# Editing a minibinder against a penicillin-binding C-terminal domain-containing protein

The target is a penicillin-binding C-terminal domain-containing protein from the Bacteroidota/Chlorobiota group.

Target sequence: MAPGVAALTAPPDTLRSSATTGTPLIRALPAQLNNKPVSRYVLLEAPALSGVAGRSFAWIPEGTTPGTHDVRFRAQHPNAEPDTLVLRIELTS

Starting binder sequence: GEEEEEGDDDEDEEQVQAIVAIFASLFAQLIRRLGRRGSKEARKKVREKLKKHFKAMVEQAKDFGLSEKQEKKLEKMAEKVIKKLLR

The predicted pose of the binder on its target:
């Protein structure tokens, strides 16, 4: 069996957070990614009742099913191609 | 090693304003989902839920390294947002 996904010990750009249903989550996003400063973050894929402004992300998981929820951001750099940041949220009851 | 951030800068004011902007948008959406009812009891329940969410978000904002002064600003601005949304 040959997996098509590389099994690296260092994850690329994935952050982890925990949240409980009925309780909002707020998370600071990194000022640097891959040793490059981030000029702005833009949401690419996110659950309802979530948003980003500046380097702040917030989510109110009201009525959201427990489990793993990924939020994807585009991290823009002043003089480089953008990176993708994933925030993986484990939502429990 | 990891290093601790120290000192207060004016750029942290922009972070407080960003958090408040997110609060306003998300609380407006939450009010719509909870159902706006005309009864006094329904509006009290929505207000209590918003205050609970606000307190939880302020507590988590401490992980941003906000100063005590910035936490008071956040609390004050968020209370104003909740008042406007529940008028």
């Amino acid at each position: 069996m040959a997996p098509g996904v590389a099994a690296l010990t260092a994850p690329p750009d994935t952050l982890r957070s925990s949240a409980t249903t009925g309780t909002p989550l707020i998370r600071a996003l990194p000022a640097q990614l891959n040793n490059k400063p981030v000029s702005r973050y833009v949401l690419l894929e996110a659950p309802a009742l979530s948003g980003v402004a500046g380097r702040s992300f917030a989510w109110i998981p009201e009525g959201t099913t427990p489990g793993t929820h990924d939020v994807r951001f585009r991290a823009q750099h002043p003089n480089a191609e953008p990176d993708t940041l994933v925030l993986r949220i484990e939502l429990t009851s | 090693g990891e290093e601790e951030e120290e000192g207060d800068d004016d750029e942290d004011e922009e972070q407080v304003q960003a958090i408040v902007a997110i609060f306003a948008s998300l609380f407006a959406q939450l009010i719509r989902r909870l159902g706006r009812r005309g009864s006094k009891e329904a509006r009290k329940k929505v207000r209590e839920k918003l205050k609970k969410h606000f307190k939880a978000m302020v507590e988590q904002a401490k992980d941003f390294g906000l100063s005590e002064k910035q936490e008071k600003k956040l609390e004050k601005m968020a209370e104003k947002v909740i008042k406007k949304l529940l008028r």

All structures and binding outcomes here are computed predictions, not measurements.

## Trial 1: L26F and F27Q

With L26F and F27Q, predicted affinity falls below that of the starting design, which remains the template. In the binder's first helix, Leu26 lies against target Leu49, Ser50, Ala58 and Ile60, and Phe27 also meets Ile60. The variant has no reliable bound structure. A ring may crowd the leucine's site, or glutamine may cover the hydrophobic Ile60 poorly.

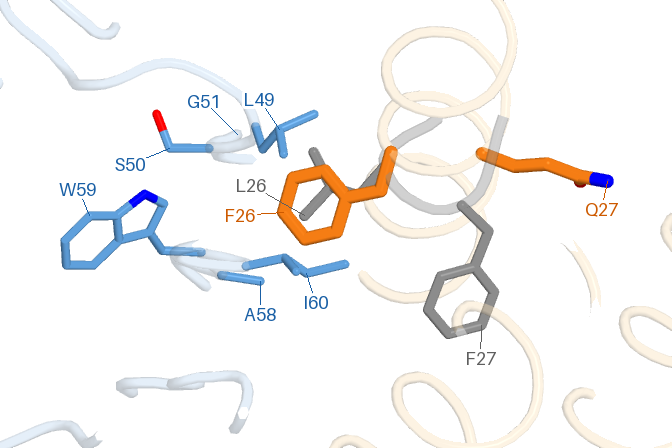
L26F and F27Q near target Leu49, Ala58 and Ile60, with old side chains gray, new ones orange and target residues blue. Dashes in these pictures mark polar contacts in a single prediction; a bond that most other predictions lack is treated as absent in the text.

## Trial 2: A18D, Q29R and D63Q

Our model suggests that A18D, Q29R and D63Q enhance recognition of the target, and this variant becomes the template. Arg29 keeps the glutamine's contact with target Leu49 and adds a hydrogen bond to the Ser50 backbone. Asp18 touches target Ala53 as alanine did, position 63 stays off the interface, and binder Ile22 gains target Gly51 and Phe57. The new hydrogen bond is an attractive explanation, though no edit is isolated.

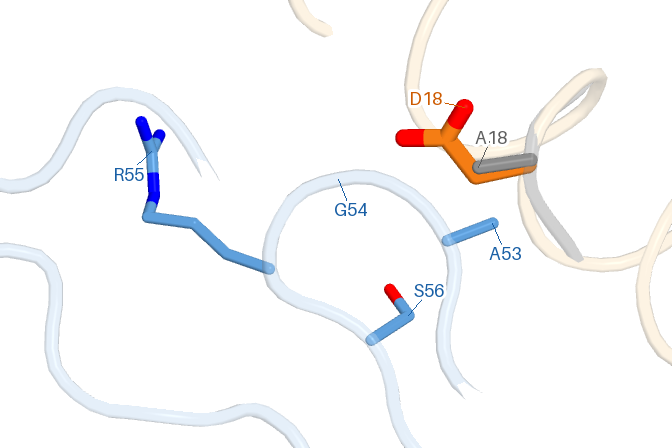
A18D beside target Ala53, Gly54, Arg55 and Ser56.

## Trial 3: I19A and F27Y

Carrying I19A and F27Y, the binder is predicted to bind more loosely. Position 19 trades a glancing contact with target Ser56 for one with Ile26, while Tyr27 still meets target Ile60. Binder Glu11 gains a salt bridge to target Arg55, among other new contacts, but binder Ile22, Leu26 and Arg29 lose target Phe57, Ala58 and Leu49, respectively. The gains apparently cannot pay for looser central packing.

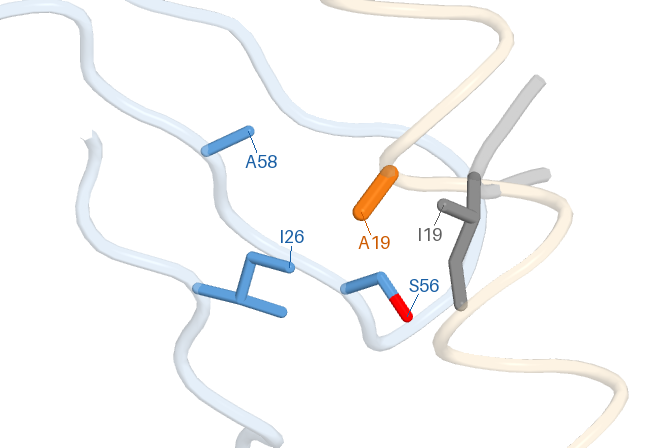
I19A near target Ile26, Ser56 and Ala58.

## Trial 4: I22A and Q60V

Modeled here are I22A and Q60V, which appear to impair binding severely. Binder Ile22 covers target Gly51 to Ala53 and Ser56 to Ala58. From the second helix, Gln60 hydrogen-bonds to the backbone of target Pro24 and Ile26. No convincing complex emerges, plausibly because alanine leaves a cavity and valine's side chain cannot make those bonds.

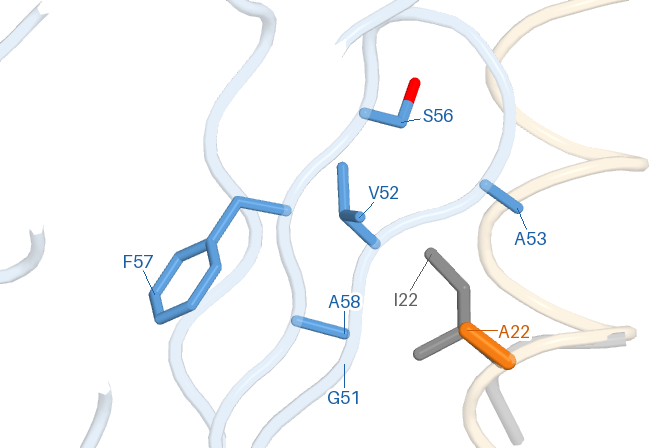
I22A against target Val52, Ala53, Phe57 and Ala58.

## Trial 5: I22Q, F23H and L34Q

For I22Q, F23H and L34Q, predicted affinity drops far below the template's, and the binder's placement becomes uncertain. All three put polar groups where hydrophobic ones were: Ile22 on the target strands, Phe23 on target Ile26, and Leu34 grazing target Glu62. Burying an amide at position 22 looks especially costly, but the other edits may contribute.

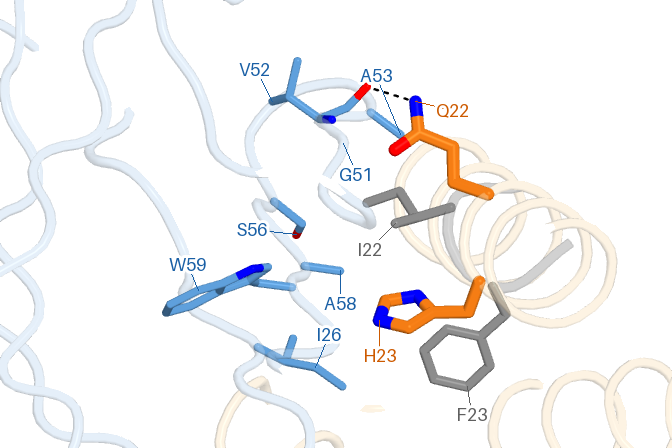
I22Q and F23H near target Ile26, Val52 and Ala58.

## Trial 6: R29F and A61P

The model suggests that R29F and A61P hinder recognition. Phe29 still rests on target Leu49 but cannot hydrogen-bond to Ser50. Pro61 gives up alanine's faint contact with target Ile26 and may distort the second helix. Binder Leu26 also loses target Ala58, and Leu30 loses target Ile60 and Glu62. As in trial 3, the salt bridge from binder Glu11 to target Arg55 appears without rescuing the design.

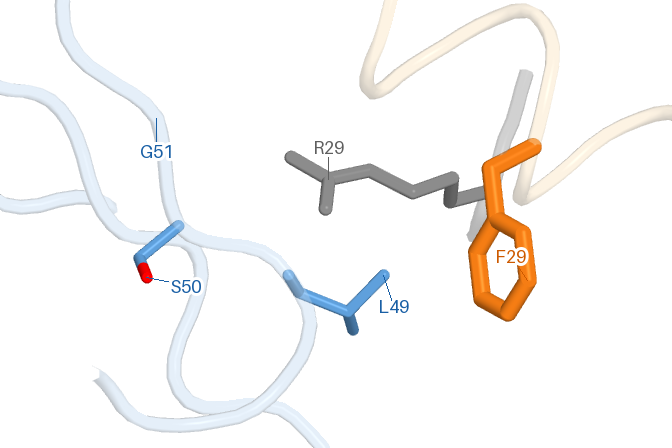
R29F beside target Leu49, Ser50 and Gly51.

## Trial 7: L26F and F64A

With L26F and F64A, the binder is expected to bind far more loosely, and it finds no dependable pose. Alanine removes the ring that covers target Ile26, Arg27 and Ala28. Phenylalanine at binder position 26 has now accompanied a loss with different partners, suggesting that it fits less well than leucine, although neither trial tests it alone.

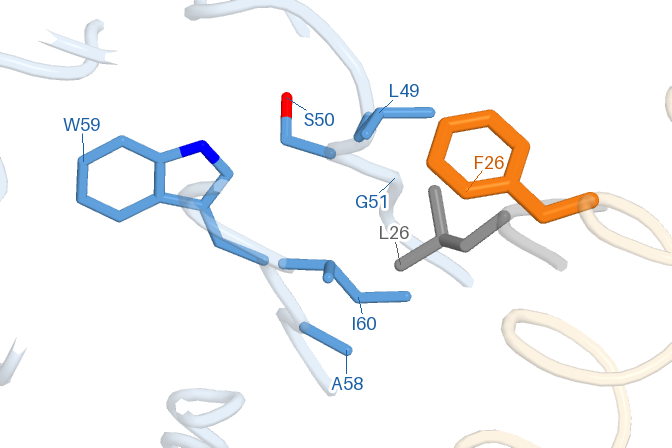
L26F among target Leu49, Ser50, Ala58 and Ile60.

## Trial 8: L30A and K49P

Next come L30A and K49P, which appear in the model to impair binding greatly. In the template, binder Leu30 contacts target Ile60 and Glu62, and binder Lys49 forms a salt bridge with that glutamate. The variant cannot be placed with confidence. Alanine shortens the hydrophobic reach, while proline removes the charge and probably disrupts the second helix.

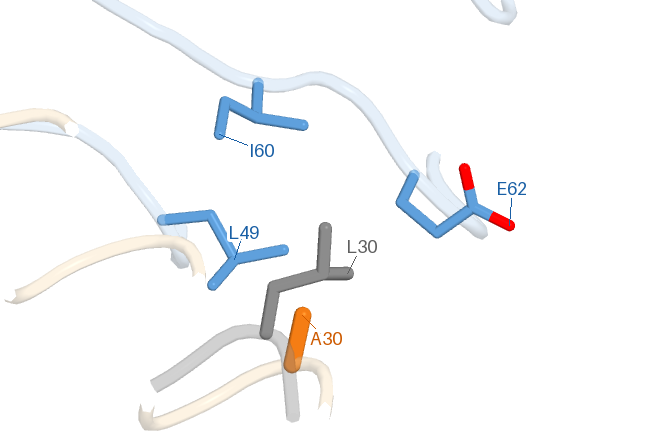
L30A near target Leu49, Ile60 and Glu62, with the variant laid onto the earlier design's pose.

## Trial 9: L34A and Q60Y

With L34A and Q60Y, predicted affinity is roughly retained, and the template stays. Ala34 loses a marginal contact with target Glu62. Tyr60 lies on target Ile26 but gives up glutamine's backbone hydrogen bonds. Binder Phe23 gains target Ala58, while Leu30, Met57 and Phe64 shed some packing. The glutamine's bonds therefore seem dispensable here, perhaps because aromatic packing compensates.

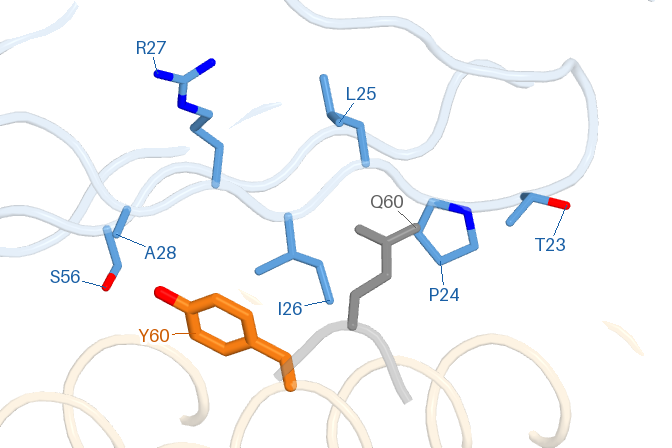
Q60Y along target Pro24, Leu25, Ile26 and Arg27.

## Trial 10: I22Y and Q60Y

Our model suggests that I22Y and Q60Y strongly hinder recognition, leaving no credible bound structure. Since Tyr60 was tolerated in trial 9, suspicion falls on Tyr22. Isoleucine sits close against target Gly51, Val52 and Ala58, where a large, rigid ring would probably hold the helix away from the strands.

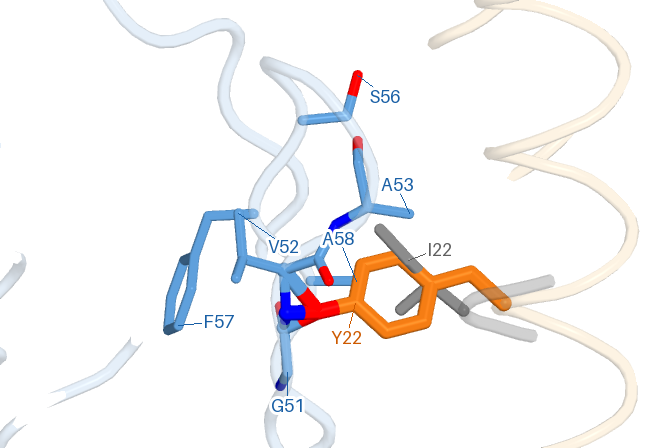
I22Y against target Gly51, Val52, Phe57 and Ala58.

## Trial 11: L26N and R33F

Given L26N and R33F, the binder is predicted to hold the target much more loosely. Both original side chains touch target Leu49, and the variant has no well-defined pose. Asparagine resembles leucine in shape but brings an amide to a largely nonpolar patch, a likely penalty. The ring replacing the flexible Arg33 could add to it.

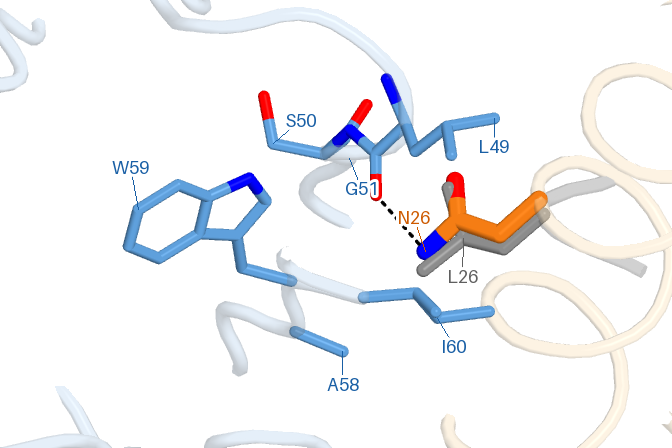
L26N among target Leu49, Ser50, Ala58 and Ile60.

## Trial 12: I22L and M77E

In this case I22L and M77E are modeled, and they appear to enhance binding, giving a new template. Leu22 keeps the isoleucine's target contacts except Ala53. Position 77, in the third helix, has no lasting target contact before or after. The contacts do not explain the gain; leucine may fit more comfortably, and both new residues suit a helix.

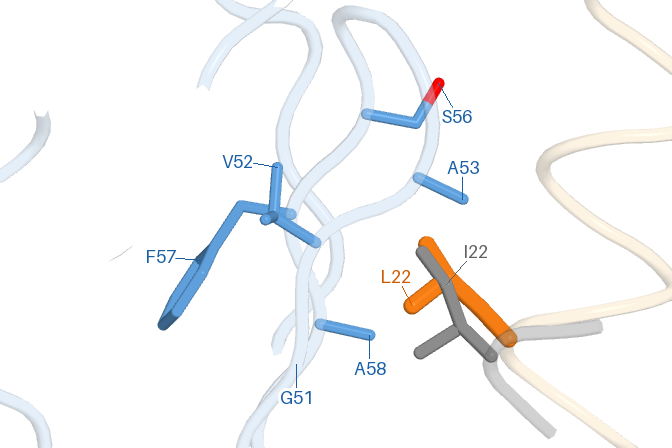
I22L against target Gly51, Val52, Ser56, Phe57 and Ala58.

## Trial 13: A56T and K76R

With A56T and K76R, predicted affinity improves over the template's, and both edits are carried forward. Binder Thr56 touches target Pro24 as alanine did, while Arg76, like the lysine, stays off the interface. Threonine may cover the proline ring more fully, but no new contact establishes the cause.

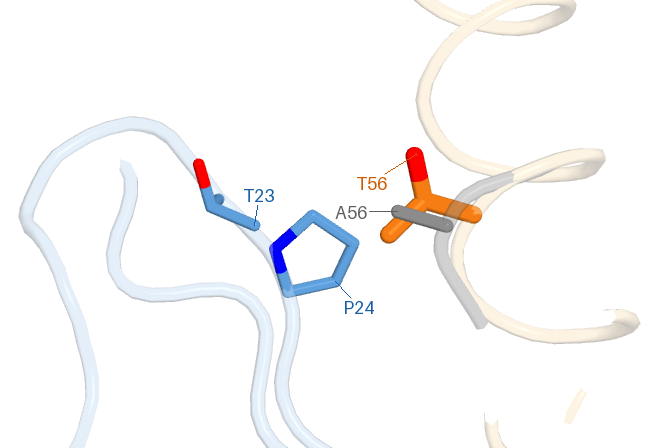
A56T beside target Thr23 and Pro24.

## Trial 14: L26Y and M57S

The model suggests that L26Y and M57S badly hinder recognition, with no trustworthy complex. Tyrosine is another ring in leucine's place against target Leu49, Ser50 and Ala58. Serine is probably too short and polar to replace binder Met57, which spans target Pro24 and Ile60. Either change could undo the central packing.

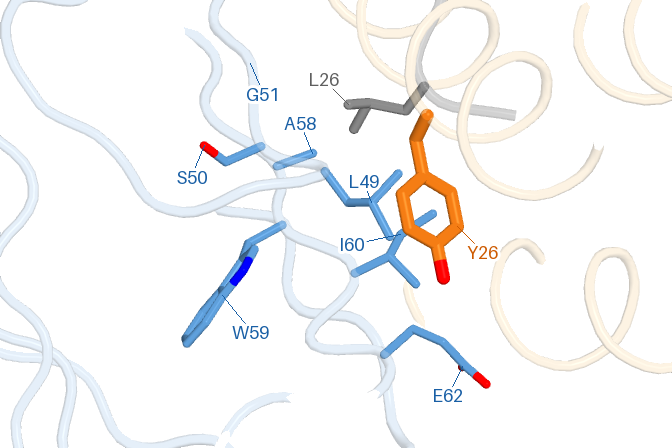
L26Y near target Leu49, Ala58 and Ile60, with the variant laid onto the earlier design's pose.

## Trial 15: E5I, L22T and R29H

Bearing E5I, L22T and R29H, the binder is expected to bind far more weakly. Position 5 remains off the interface. Thr22 hydrogen-bonds to the backbone of target Ala53 and Ser56 and keeps Phe57 and Ala58, but loses Gly51 and Val52. His29 loses both target Leu49 and the Ser50 bond, and binder Leu30, Leu34 and Gln60 shed contacts too. The new polar bonds seem a poor exchange for all this.

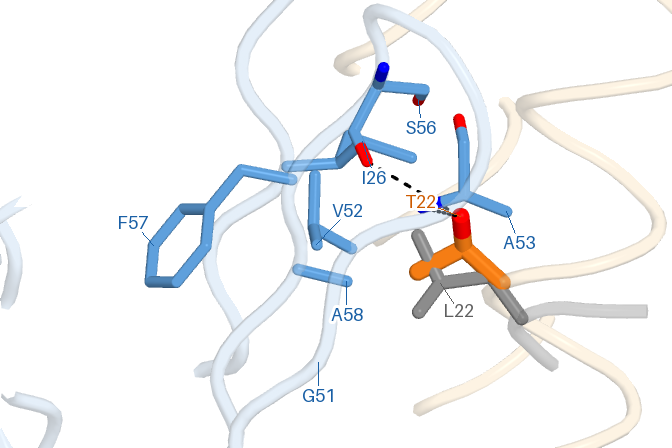
L22T near target Val52, Ala53, Ser56 and Ala58.

## Trial 16: G1N and D10P

Modeled together, G1N and D10P appear to leave binding essentially unaffected, and the template is kept. Neither position contacts the target steadily, before or after. Position 10 lies at the start of the first helix, where proline is generally easier to accommodate than in the middle.

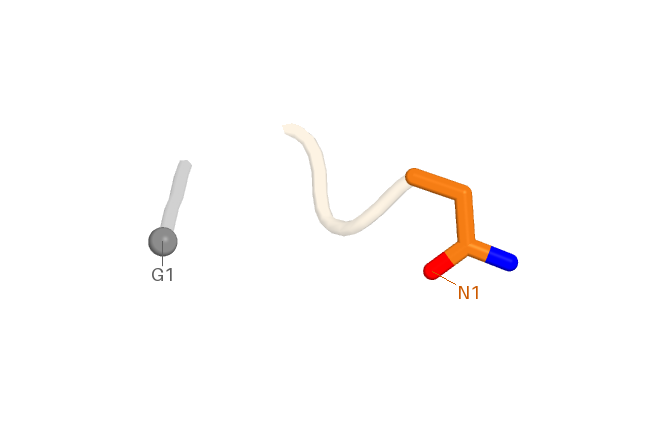
G1N, with the old binder laid onto the new pose and no target residue close enough to draw.

## Trial 17: F23K and T56I

For F23K and T56I, predicted affinity is greatly diminished, and no clear binding pose remains. Lysine puts a charge where binder Phe23 met the hydrophobic target Ile26, which seems the likelier problem. Isoleucine is also bulkier than threonine and could crowd target Pro24.

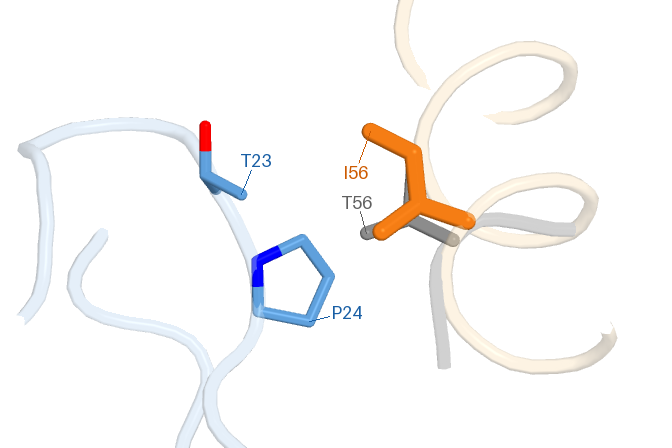
T56I beside target Thr23 and Pro24.

## Trial 18: D18W and Q60P

Our model suggests that D18W and Q60P hinder recognition severely. Trp18 keeps target Ala53 and adds Gly54. Pro60, however, loses the glutamine's hydrogen bonds and packing along target Pro24 to Ile26, and binder Met57 loses target Ile60. Unlike the tolerated tyrosine, proline supplies no substitute contact and may bend the helix.

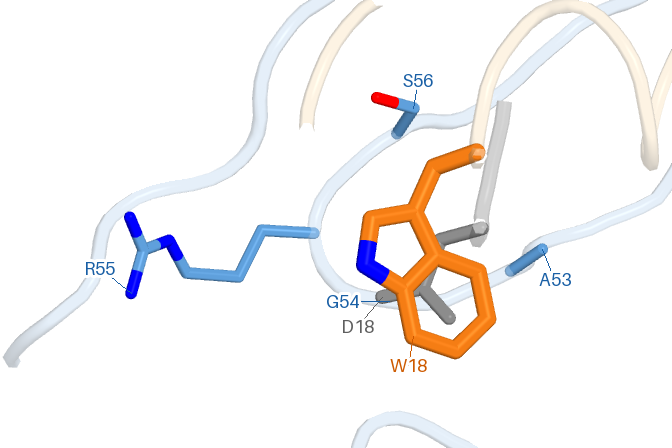
D18W beside target Ala53, Gly54, Arg55 and Ser56.

## Trial 19: F23M and K69R

With F23M and K69R, the binder is predicted to bind more tightly, and this variant becomes the template. Met23 only brushes target Ile26, which phenylalanine contacted more fully, and position 69 stays away from the target. The contacts offer no explanation, though a flexible, still nonpolar methionine might let its neighbors settle.

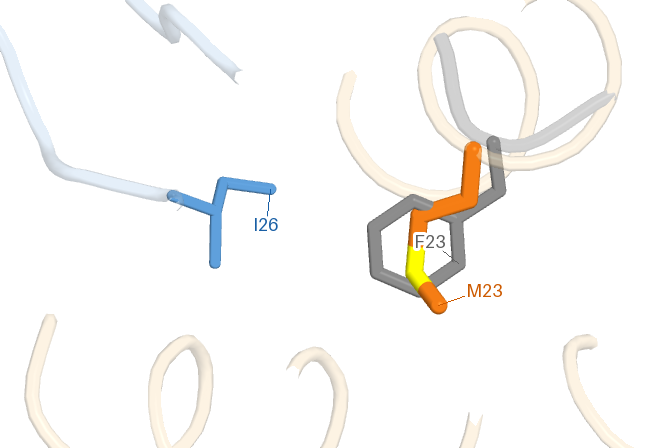
F23M beside target Ile26.

## The resulting design

The best design overall comes from trial 19 and carries A18D, I22L, F23M, Q29R, A56T, D63Q, K69R, K76R and M77E. Its interface is modeled with confidence, and its predicted binding is far better than the starting design's.

Final binder sequence: GEEEEEGDDDEDEEQVQDIVALMASLFARLIRRLGRRGSKEARKKVREKLKKHFKTMVEQAKQFGLSERQEKKLEREAEKVIKKLLR

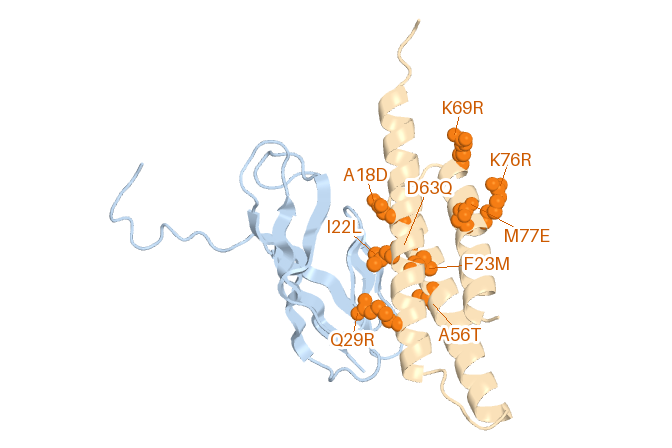
The final complex, with the target pale blue, the binder pale orange and side chains that differ from the start as orange spheres.

## What this target wants from a binder

The predictions favor two helices laying hydrophobic side chains across the target's strands, though paired and triple edits leave individual preferences inferred. On the first helix, position 22 suits leucine or isoleucine over target Gly51, Val52 and Ser56 to Ala58, and position 26 suits leucine against target Leu49, Ser50 and Ala58. Binder Phe27 and Leu30 cover target Ile60, and position 23 seems best kept nonpolar. Arginine at 29 both rests on target Leu49 and bonds to the Ser50 backbone.

On the second helix, the models favor Lys49 paired with target Glu62, a small residue such as Thr56 on target Pro24, Met57 reaching target Pro24, Ile26 and Ile60, and Phe64 over target Ile26 to Ala28. Position 60 takes glutamine, which bonds to the target backbone, or apparently tyrosine.

The predictions argue against aromatic or polar residues at binder positions 22 and 26, trimming the large hydrophobic side chains to alanine or serine, and prolines within the second helix. Extra contacts at the rim do not appear to make up for lost packing in the center.